The starting design was a 64-residue minibinder modelled against a short-chain dehydrogenase/reductase (SDR). Its fourth strand paired with a strand of the target, while its helix lay against a neighbouring target helix.

Target sequence: MKRTAIVTGASSGIGRECAVALSGAGWNVVLTARRESALRETGSLCPSPDTCMVLAGDVTDEEFVKRLFRETISRFGRLDLLFNNAGVNSPAIPFEDITLEDFQNVMSVNLVGPFLCAREAVRAFKKQTPMGGRIINNGSLSAHTPRPMSSPYTASKHGMTGLSKCIALDGRAFDITCTQIDIGNAATPLTARMEKGVLQPDGHRMPESTFDVAHVASSIVYLAGLPPDVSVPHFTIMASKAPFAGRG

Starting binder sequence: MEEIRLNDDVRAVITPDGEYEYTIRVFVKGRLVLELEEEFDSPSIESAREAARFFAGEADERRN

Predicted complex (target, then binder):
Amino acid sequence: MKRTAIVTGASSGIGRECAVALSGAGWNVVLTARRESALRETGSLCPSPDTCMVLAGDVTDEEFVKRLFRETISRFGRLDLLFNNAGVNSPAIPFEDITLEDFQNVMSVNLVGPFLCAREAVRAFKKQTPMGGRIINNGSLSAHTPRPMSSPYTASKHGMTGLSKCIALDGRAFDITCTQIDIGNAATPLTARMEKGVLQPDGHRMPESTFDVAHVASSIVYLAGLPPDVSVPHFTIMASKAPFAGRG
Amino acid sequence: MEEIRLNDDVRAVITPDGEYEYTIRVFVKGRLVLELEEEFDSPSIESAREAARFFAGEADERRN
């Protein structure tokens, strides 16, 4: 029986690469993101259309999230992995100029959405036979060390650490594991906006950006494939030699 | 510290960083191409070895 994954934020970047890699590793994949045409583009990159389902919507919409999980179970019979990857950047503006709306939007997409998805995943994991499954939450180095002018994003990613620990603790008795993956120095649309500046001295032609994303995709396949009795609460990946604590 | 050599060009080095933590570094032709830190809930040297072999294998395939 093929294992089934839901990947949020699957229309580009890390989410796209991870969804395609999971599909290539023999998983059924359910792709979700707001932008339907970009999401269908990700679906076309998967090796088998009968193991790939596209469902466009907003992870902050509770009714959509309930439908996403219901249709996943209807189509594939079970859920084995949730990858909470959807996210947005903070506005790069002075702290006092951040509006309530800016702050709420970032918190909603980066933290509330993952909570809604995780809640439905845990429901599915507890109801199915065999019971259990895995949640991978896309954290950030900002879950530990903030960047300048990033308070909504940084707060949301610190909240993700708390959420991830709670899922792991509360799910233990039900064969539910949770990994927070923190990704450093990977070139993605989100990371590039926050870490853009002096790039590597070796030319900075972006020939390595796909390679860096491929390492993230490999990490997701590795974590997804772990036996149910192996738990990895925290996983950090660095695709370069830049030190973790060196973020300013 | 433990080394897993996949072939003449590709190797992975496993370094325990504490009781439950492992750093894995993958080298291709002597150049570091991947570093990851993995925290387990229990001592898991066998799982760390499996991770090292997996990521070395991925690095080997990507250079081709």
């Amino acid at each position: 029986m093929k294992r089934t994954a839901i990947v949020t934020g699957a229309s580009s970047g890390i989410g796209r690469e991870c969804a395609v890699a999971l599909s290539g590793a023999g998983w059924n994949v359910v792709l979700t993101a707001r932008r339907e045409s970009a999401l269908r583009e990700t679906g076309s990159l998967c090796p088998s259309p009968d193991t790939c389902m596209v469902l466009a919507g907003d992870v902050t919409d509770e009714e959509f999230v309930k439908r996403l999980f219901r249709e996943t179970i209807s189509r594939f019979g079970r859920l084995d992995l949730l990858f909470n990857n959807a996210g947005v950047n903070s506005p790069a503006i002075p702290f006092e100029d951040i509006t309530l709306e800016d702050f709420q939007n970032v918190m909603s997409v980066n933290l509330v959405g993952p909570f809604l998805c995780a809640r439905e995943a845990v429901r599915a994991f507890k109801k199915q036979t065999p019971m259990g499954g895995r949640i991978i939450n896309n954290g950030s180095l900002s879950a530990h060390t903030p960047r300048p002018m990033s308070s909504p994003y940084t707060a949301s990613k610190h909240g993700m650490t708390g959420l991830s620990k709670c899922i792991a603790l509360d799910g233990r008795a039900f064969d539910i594991t949770c990994t927070q993956i923190d990704i450093g120095n990977a070139a993605t649309p989100l990371t590039a906006r926050m870490e853009k500046g002096v790039l590597q001295p070796d030319g900075h032609r972006m020939p390595e950006s796909t390679f860096d994303v491929a390492h993230v995709a490999s990490s997701i396949v590795y974590l997804a494939g772990l036996p149910p009795d192996v738990s990895v609460p925290h996983f950090t990946i660095m695709a370069s030699k830049a030190p973790f604590a060196g973020r300013g | 510290m433990e080394e897993i050599r996949l072939n003449d060009d590709v190797r992975a080095v496993i370094t325990p960083d504490g009781e439950y933590e492992y750093t894995i570094r993958v080298f291709v032709k002597g150049r570091l191409v991947l570093e990851l830190e993995e925290e387990f809930d229990s001592p898991s040297i066998e799982s760390a070895r499996e991770a090292a072999r997996f990521f070395a294998g991925e690095a080997d395939e990507r250079r081709n």

Binder residues Glu37, Glu39 and Asp41 formed backbone hydrogen bonds with target Thr236, His234 and Ser231, respectively. Binder Leu34, Leu36, Glu38 and Phe40 faced a largely hydrophobic target surface that included Val230, Val232, Phe235 and Ile237, and the binder helix covered target Ala214, Ser218, Ser219 and Tyr222. All structures and changes in binding described here were computed, not measured. Each variant was compared with its parent, the best design up to that point.

Asp41Gln + Ala51Phe + Arg62Phe reduced predicted binding. In the parent, loop residue Asp41 hydrogen-bonded to target Ser231, while Ala51 and Arg62 in the helix touched target Tyr222 and Ala214. The variant could not be placed reliably, so no single mutation could be blamed.

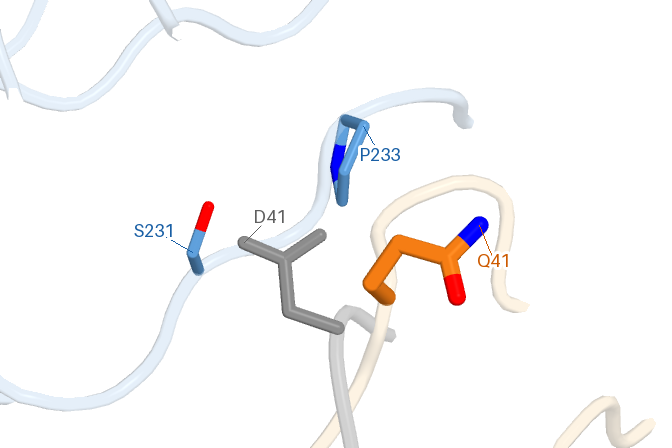
Asp41Gln is overlaid on the parent's pose near target Ser231 and Pro233, with the old side chain gray, the new one orange and target residues blue. These views use one predicted model apiece and draw its polar contacts as dashes; some don't hold up in repeat predictions, and the text doesn't count them.

Leu34Glu + Glu35Ser + Arg62Ala also weakened the modelled interaction and left the binding geometry uncertain. Leu34, on the pairing strand, had rested against target His215 and Ile237, whereas Glu35 made only marginal contact. A charge in place of the leucine may have been costly, although shortening Arg62 could have contributed.

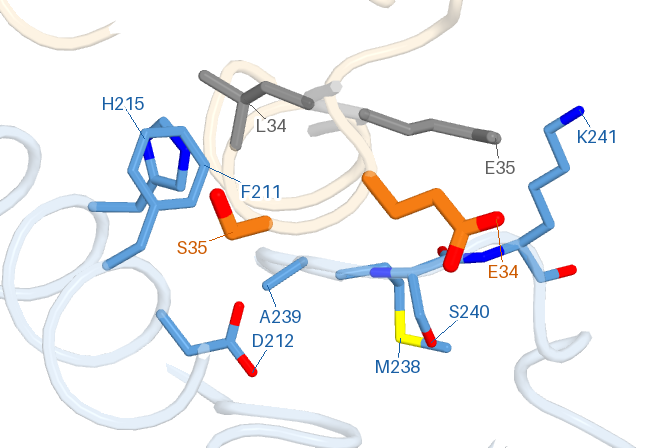
Leu34Glu + Glu35Ser is overlaid on the parent's pose near target His215, Met238 and Ala239.

Glu38Leu + Asp41Glu + Phe54Tyr greatly improved predicted binding, and this variant became the parent. On the strand, Leu38 gave up the glutamate's hydrogen bond to target Tyr222 but stayed against that ring and Phe235, plausibly sparing the cost of burying a charge. Glu41 lost the backbone bond to target Ser231 and gained a salt bridge to Arg172. In the helix, Tyr54 kept the phenylalanine's contacts and added a hydrogen bond to the backbone of target Ser218. The contribution of each mutation was not isolated.

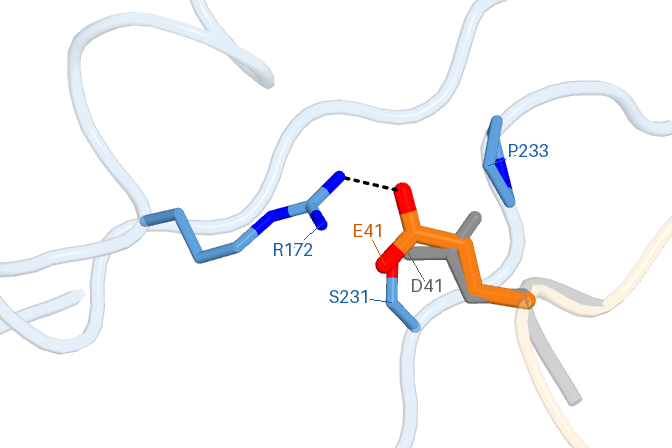
Asp41Glu is shown with target Arg172, Ser231 and Pro233.

With Leu32Trp + Glu37Gln + Tyr54His, the modelled interaction became much weaker. Trp32 only grazed target Ser240, which the leucine had contacted, and Gln37 kept the backbone bond to target Thr236. His54 hydrogen-bonded to target Ser218 but no longer lay closely against it, and binder Glu58 and Arg62 also lost packing contacts. The smaller, more polar ring may have seated the helix less well.

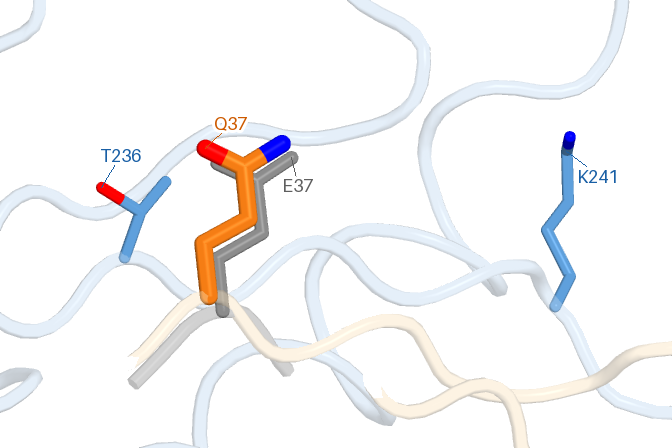
Glu37Gln is shown with target Thr236 and Lys241.

Glu39Asp + Arg62Pro sharply reduced predicted binding. The shorter Asp39 preserved the backbone bond to target His234 but lost the packing against it, and Pro62 lost contact with target Ala214. Proline lacks the amide hydrogen used in helical hydrogen bonds, so it may also have disturbed the end of the binder helix.

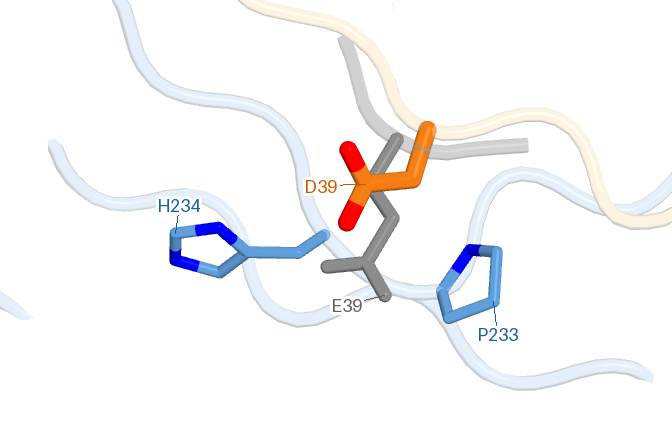
Glu39Asp appears beside target Pro233 and His234.

Glu58Leu, a single mutation in the helix, weakened the modelled interaction. The glutamate had both lain against target Ser218 and hydrogen-bonded to it, whereas leucine scarcely reached it. A new hydrogen bond from binder Arg62 to target His215 evidently did not compensate.

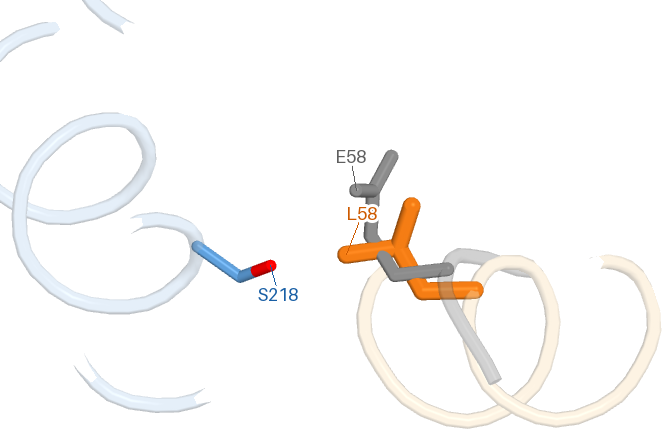
Glu58Leu is shown with target Ser218.

Leu36Ile + Glu41Asp improved predicted binding, and both mutations were carried forward. Ile36 touched target Phe235 and Ile237, as leucine had. The restored Asp41 lost the salt bridge to target Arg172 and the contacts with Ser231, retaining only Pro233, while binder Leu38 exchanged target Tyr222 for Val232. These contacts did not readily explain the gain. Isoleucine's β-branched side chain favors strand conformations and may have steadied the pairing strand; the salt bridge appeared dispensable.

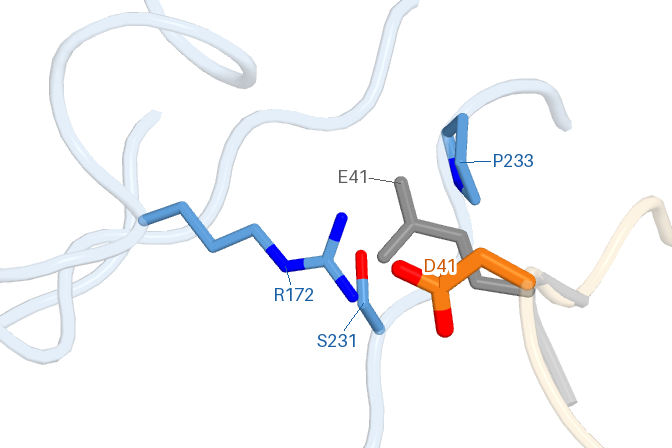
Glu41Asp is shown with target Arg172, Ser231 and Pro233.

Leu32Glu + Glu35Val + Leu38Arg made the modelled interaction far weaker, with no dependable placement of the binder. In the parent, Leu32 had no lasting target contact, Glu35 bonded through its backbone to target Met238, and Leu38 sat against target Val232 and Phe235. A long, charged arginine at that hydrophobic site was a likely cause, though it was not tested alone.

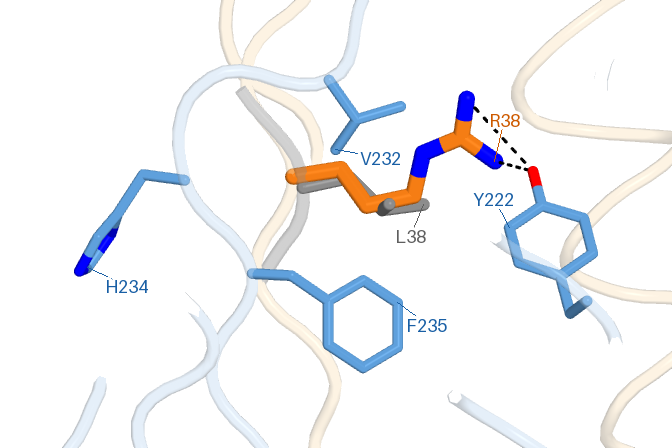
Leu38Arg appears among target Tyr222, Val232, His234 and Phe235.

Ile36Leu + Tyr54Thr + Arg62Leu likewise caused a large drop in predicted binding and gave no reliable complex. The mutations undid the isoleucine facing target Phe235, removed the aromatic ring covering Ser218 and Tyr222, and replaced the arginine beside Ala214. Threonine was probably too short to stand in for tyrosine, but any of the three could have mattered.

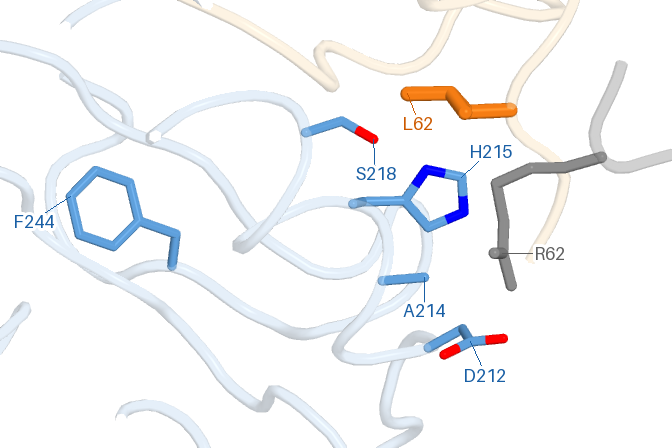
Arg62Leu is shown near target Ala214, His215 and Ser218.

Glu37Arg alone strengthened the modelled interaction and gave the next parent. The backbone bond from this strand position to target Thr236 remained, and the only contact change was that binder Ile36 no longer touched target Ile237. The contacts therefore did not account for the improvement. Reversing the charge may have improved longer-range electrostatics, either with the target or along the binder's glutamate-rich strand.

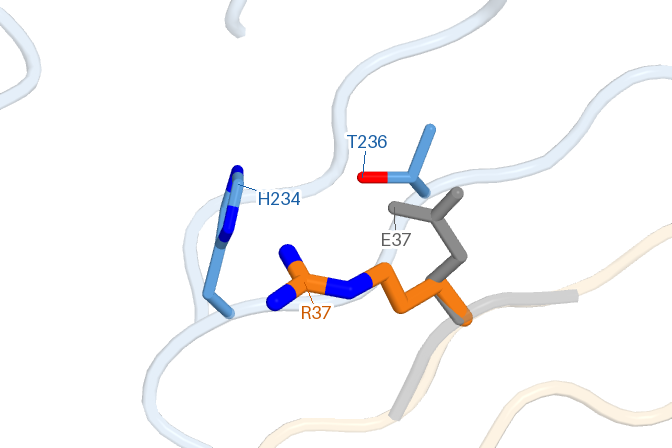
Glu37Arg is shown with target His234 and Thr236.

Glu58Leu, repeated on this parent, again reduced predicted binding. As before, the hydrogen bond and most of the contact with target Ser218 disappeared, and binder Arg62 bonded to target His215. This time binder Tyr54 also lost its packing against Ser218. Agreement across two backgrounds suggested that leucine was a poor match for this polar spot.

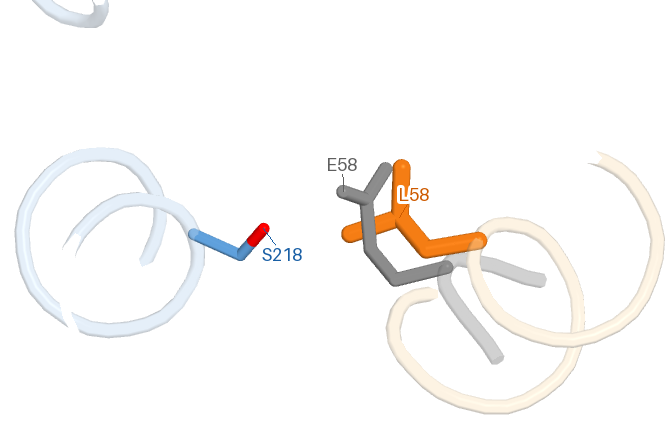
Glu58Leu appears beside target Ser218.

After Leu34Tyr + Arg37Ser + Asp41Gln, predicted binding was much lower. Tyr34 gained a hydrogen bond to target His215 but lost contact with Ala239, and Ser37 kept the backbone bond to target Thr236. Gln41 gained a backbone bond to target Ser231 while leaving Pro233, and binder Glu39 lost its packing against target His234. Added hydrogen bonds thus did not ensure a better design, perhaps because the lost packing and the removal of Arg37 outweighed them.

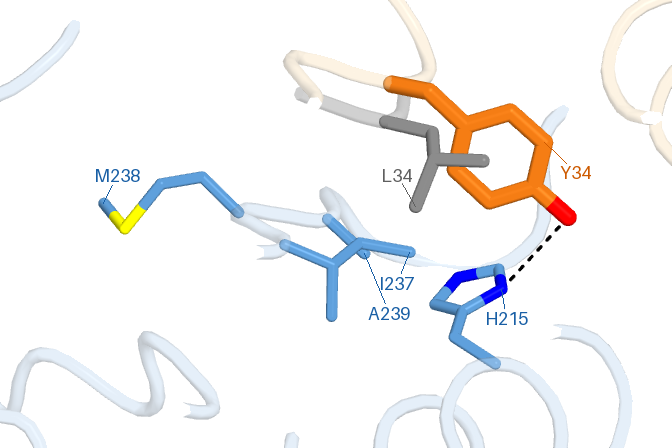
Leu34Tyr is shown with target His215, Ile237, Met238 and Ala239.

Val33Ala + Arg37Glu weakened the modelled interaction. Ala33 lost the backbone bond that valine had made to target Ser240, possibly because alanine holds a strand conformation less well. Glu37 still paired with target Thr236, but it reversed an earlier favorable mutation, which alone might have explained the decline.

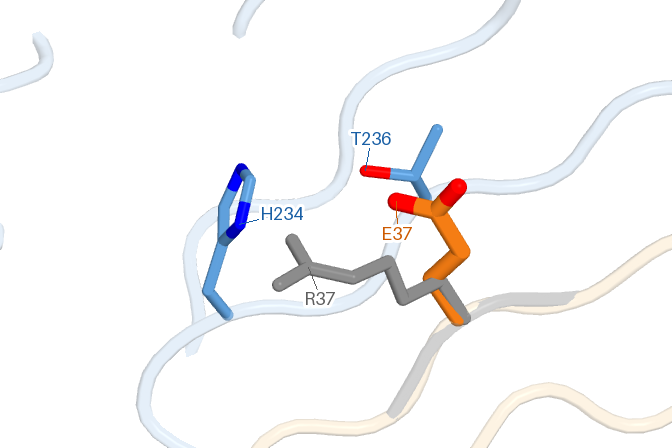
Arg37Glu is shown with target His234 and Thr236.

Arg37Glu + Phe40His greatly reduced predicted binding. In the loop after the strand, Phe40 had touched target Val230 and Val232, whereas histidine reached only Val230. Binder Glu39 and Phe55 lost packing against target His234 and Ser218, respectively, although new contacts formed at target Ser231 and Pro233. The drop exceeded that of the previous variant, which shared Arg37Glu, suggesting that the two valines preferred a hydrophobic ring.

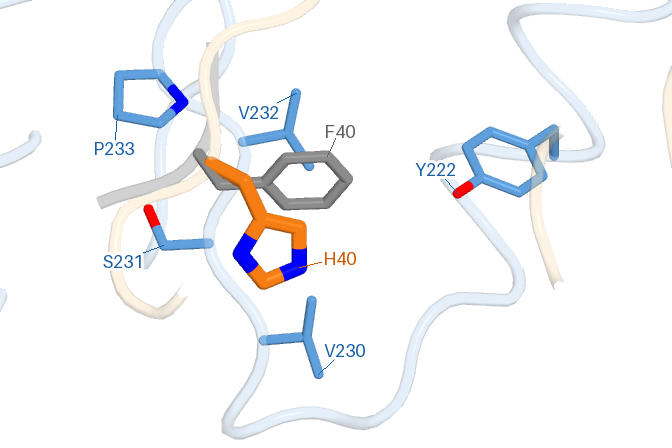
Phe40His appears near target Val230, Ser231, Val232 and Pro233.

Phe55Ser by itself made the modelled interaction much weaker. From the binder helix, Phe55 had spanned Ser218, Ser219 and Tyr222 on the target helix and Phe235 on the target strand. Serine held none of these contacts and probably left a cavity at the centre of the interface.

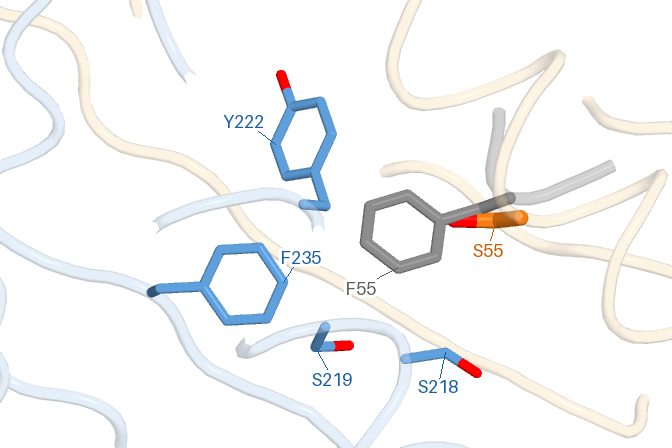
Phe55Ser is shown with target Ser218, Ser219, Tyr222 and Phe235.

Glu58Arg left predicted binding about unchanged, and the parent was retained. Arginine lost the hydrogen bond to target Ser218 but still lay against it. At target Ser240, binder Leu32 gained a contact while Val33 lost its backbone bond. Together with the leucine results, this suggested that a long polar side chain reaching Ser218 mattered more than the hydrogen bond or the sign of the charge.

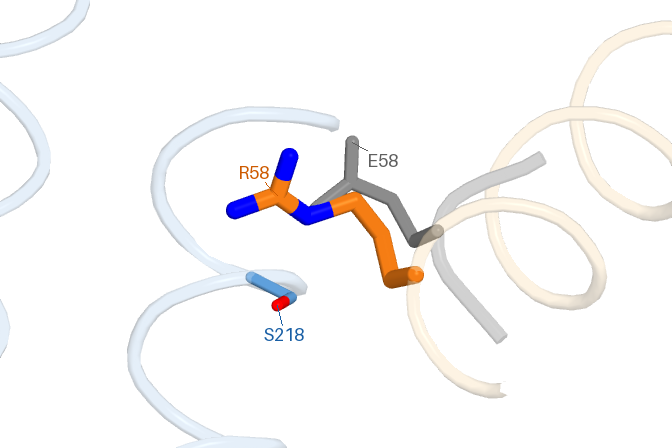
Glu58Arg is shown with target Ser218.

The best design overall carried Leu36Ile + Glu37Arg + Glu38Leu + Phe54Tyr. Its predicted binding was far better than that of the starting design, and its interface was modelled with confidence.

Final binder sequence: MEEIRLNDDVRAVITPDGEYEYTIRVFVKGRLVLEIRLEFDSPSIESAREAARYFAGEADERRN

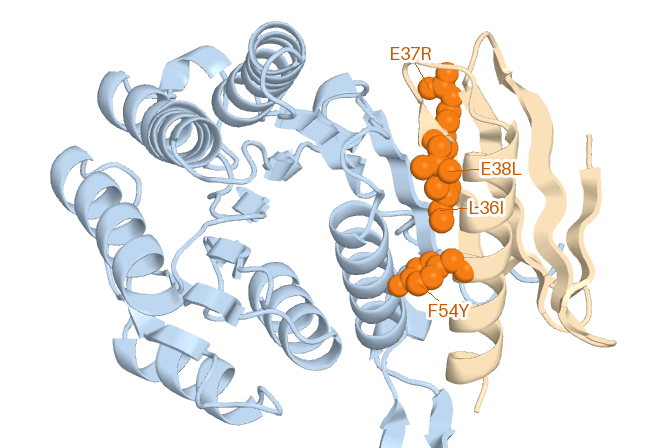
The whole final complex is shown with the target pale blue, the binder pale orange and the side chains that differ from the start as orange spheres.

Taken together, the predictions favored a binder strand paired through the backbones of residues 33, 35, 37 and 39 with target Ser240, Met238, Thr236 and His234, with arginine preferred to glutamate at 37. The alternating positions presented hydrophobic side chains: Leu34 against target His215, Ile237 and Ala239, Ile36 and Leu38 around target Phe235, and Phe40 against target Val230 and Val232. On the binder helix, the clearest requirement was a large hydrophobic side chain such as Phe55. It was accompanied by Tyr54 over target Ser218 and Tyr222, and by a long polar residue, glutamate or arginine, at 58. The predictions argued directly against serine at 55 and leucine at 58. Less certainly, because these mutations came in combinations, they disfavored charge at binder positions 34 and 38, smaller polar residues at 40 and 54, and proline in the helix.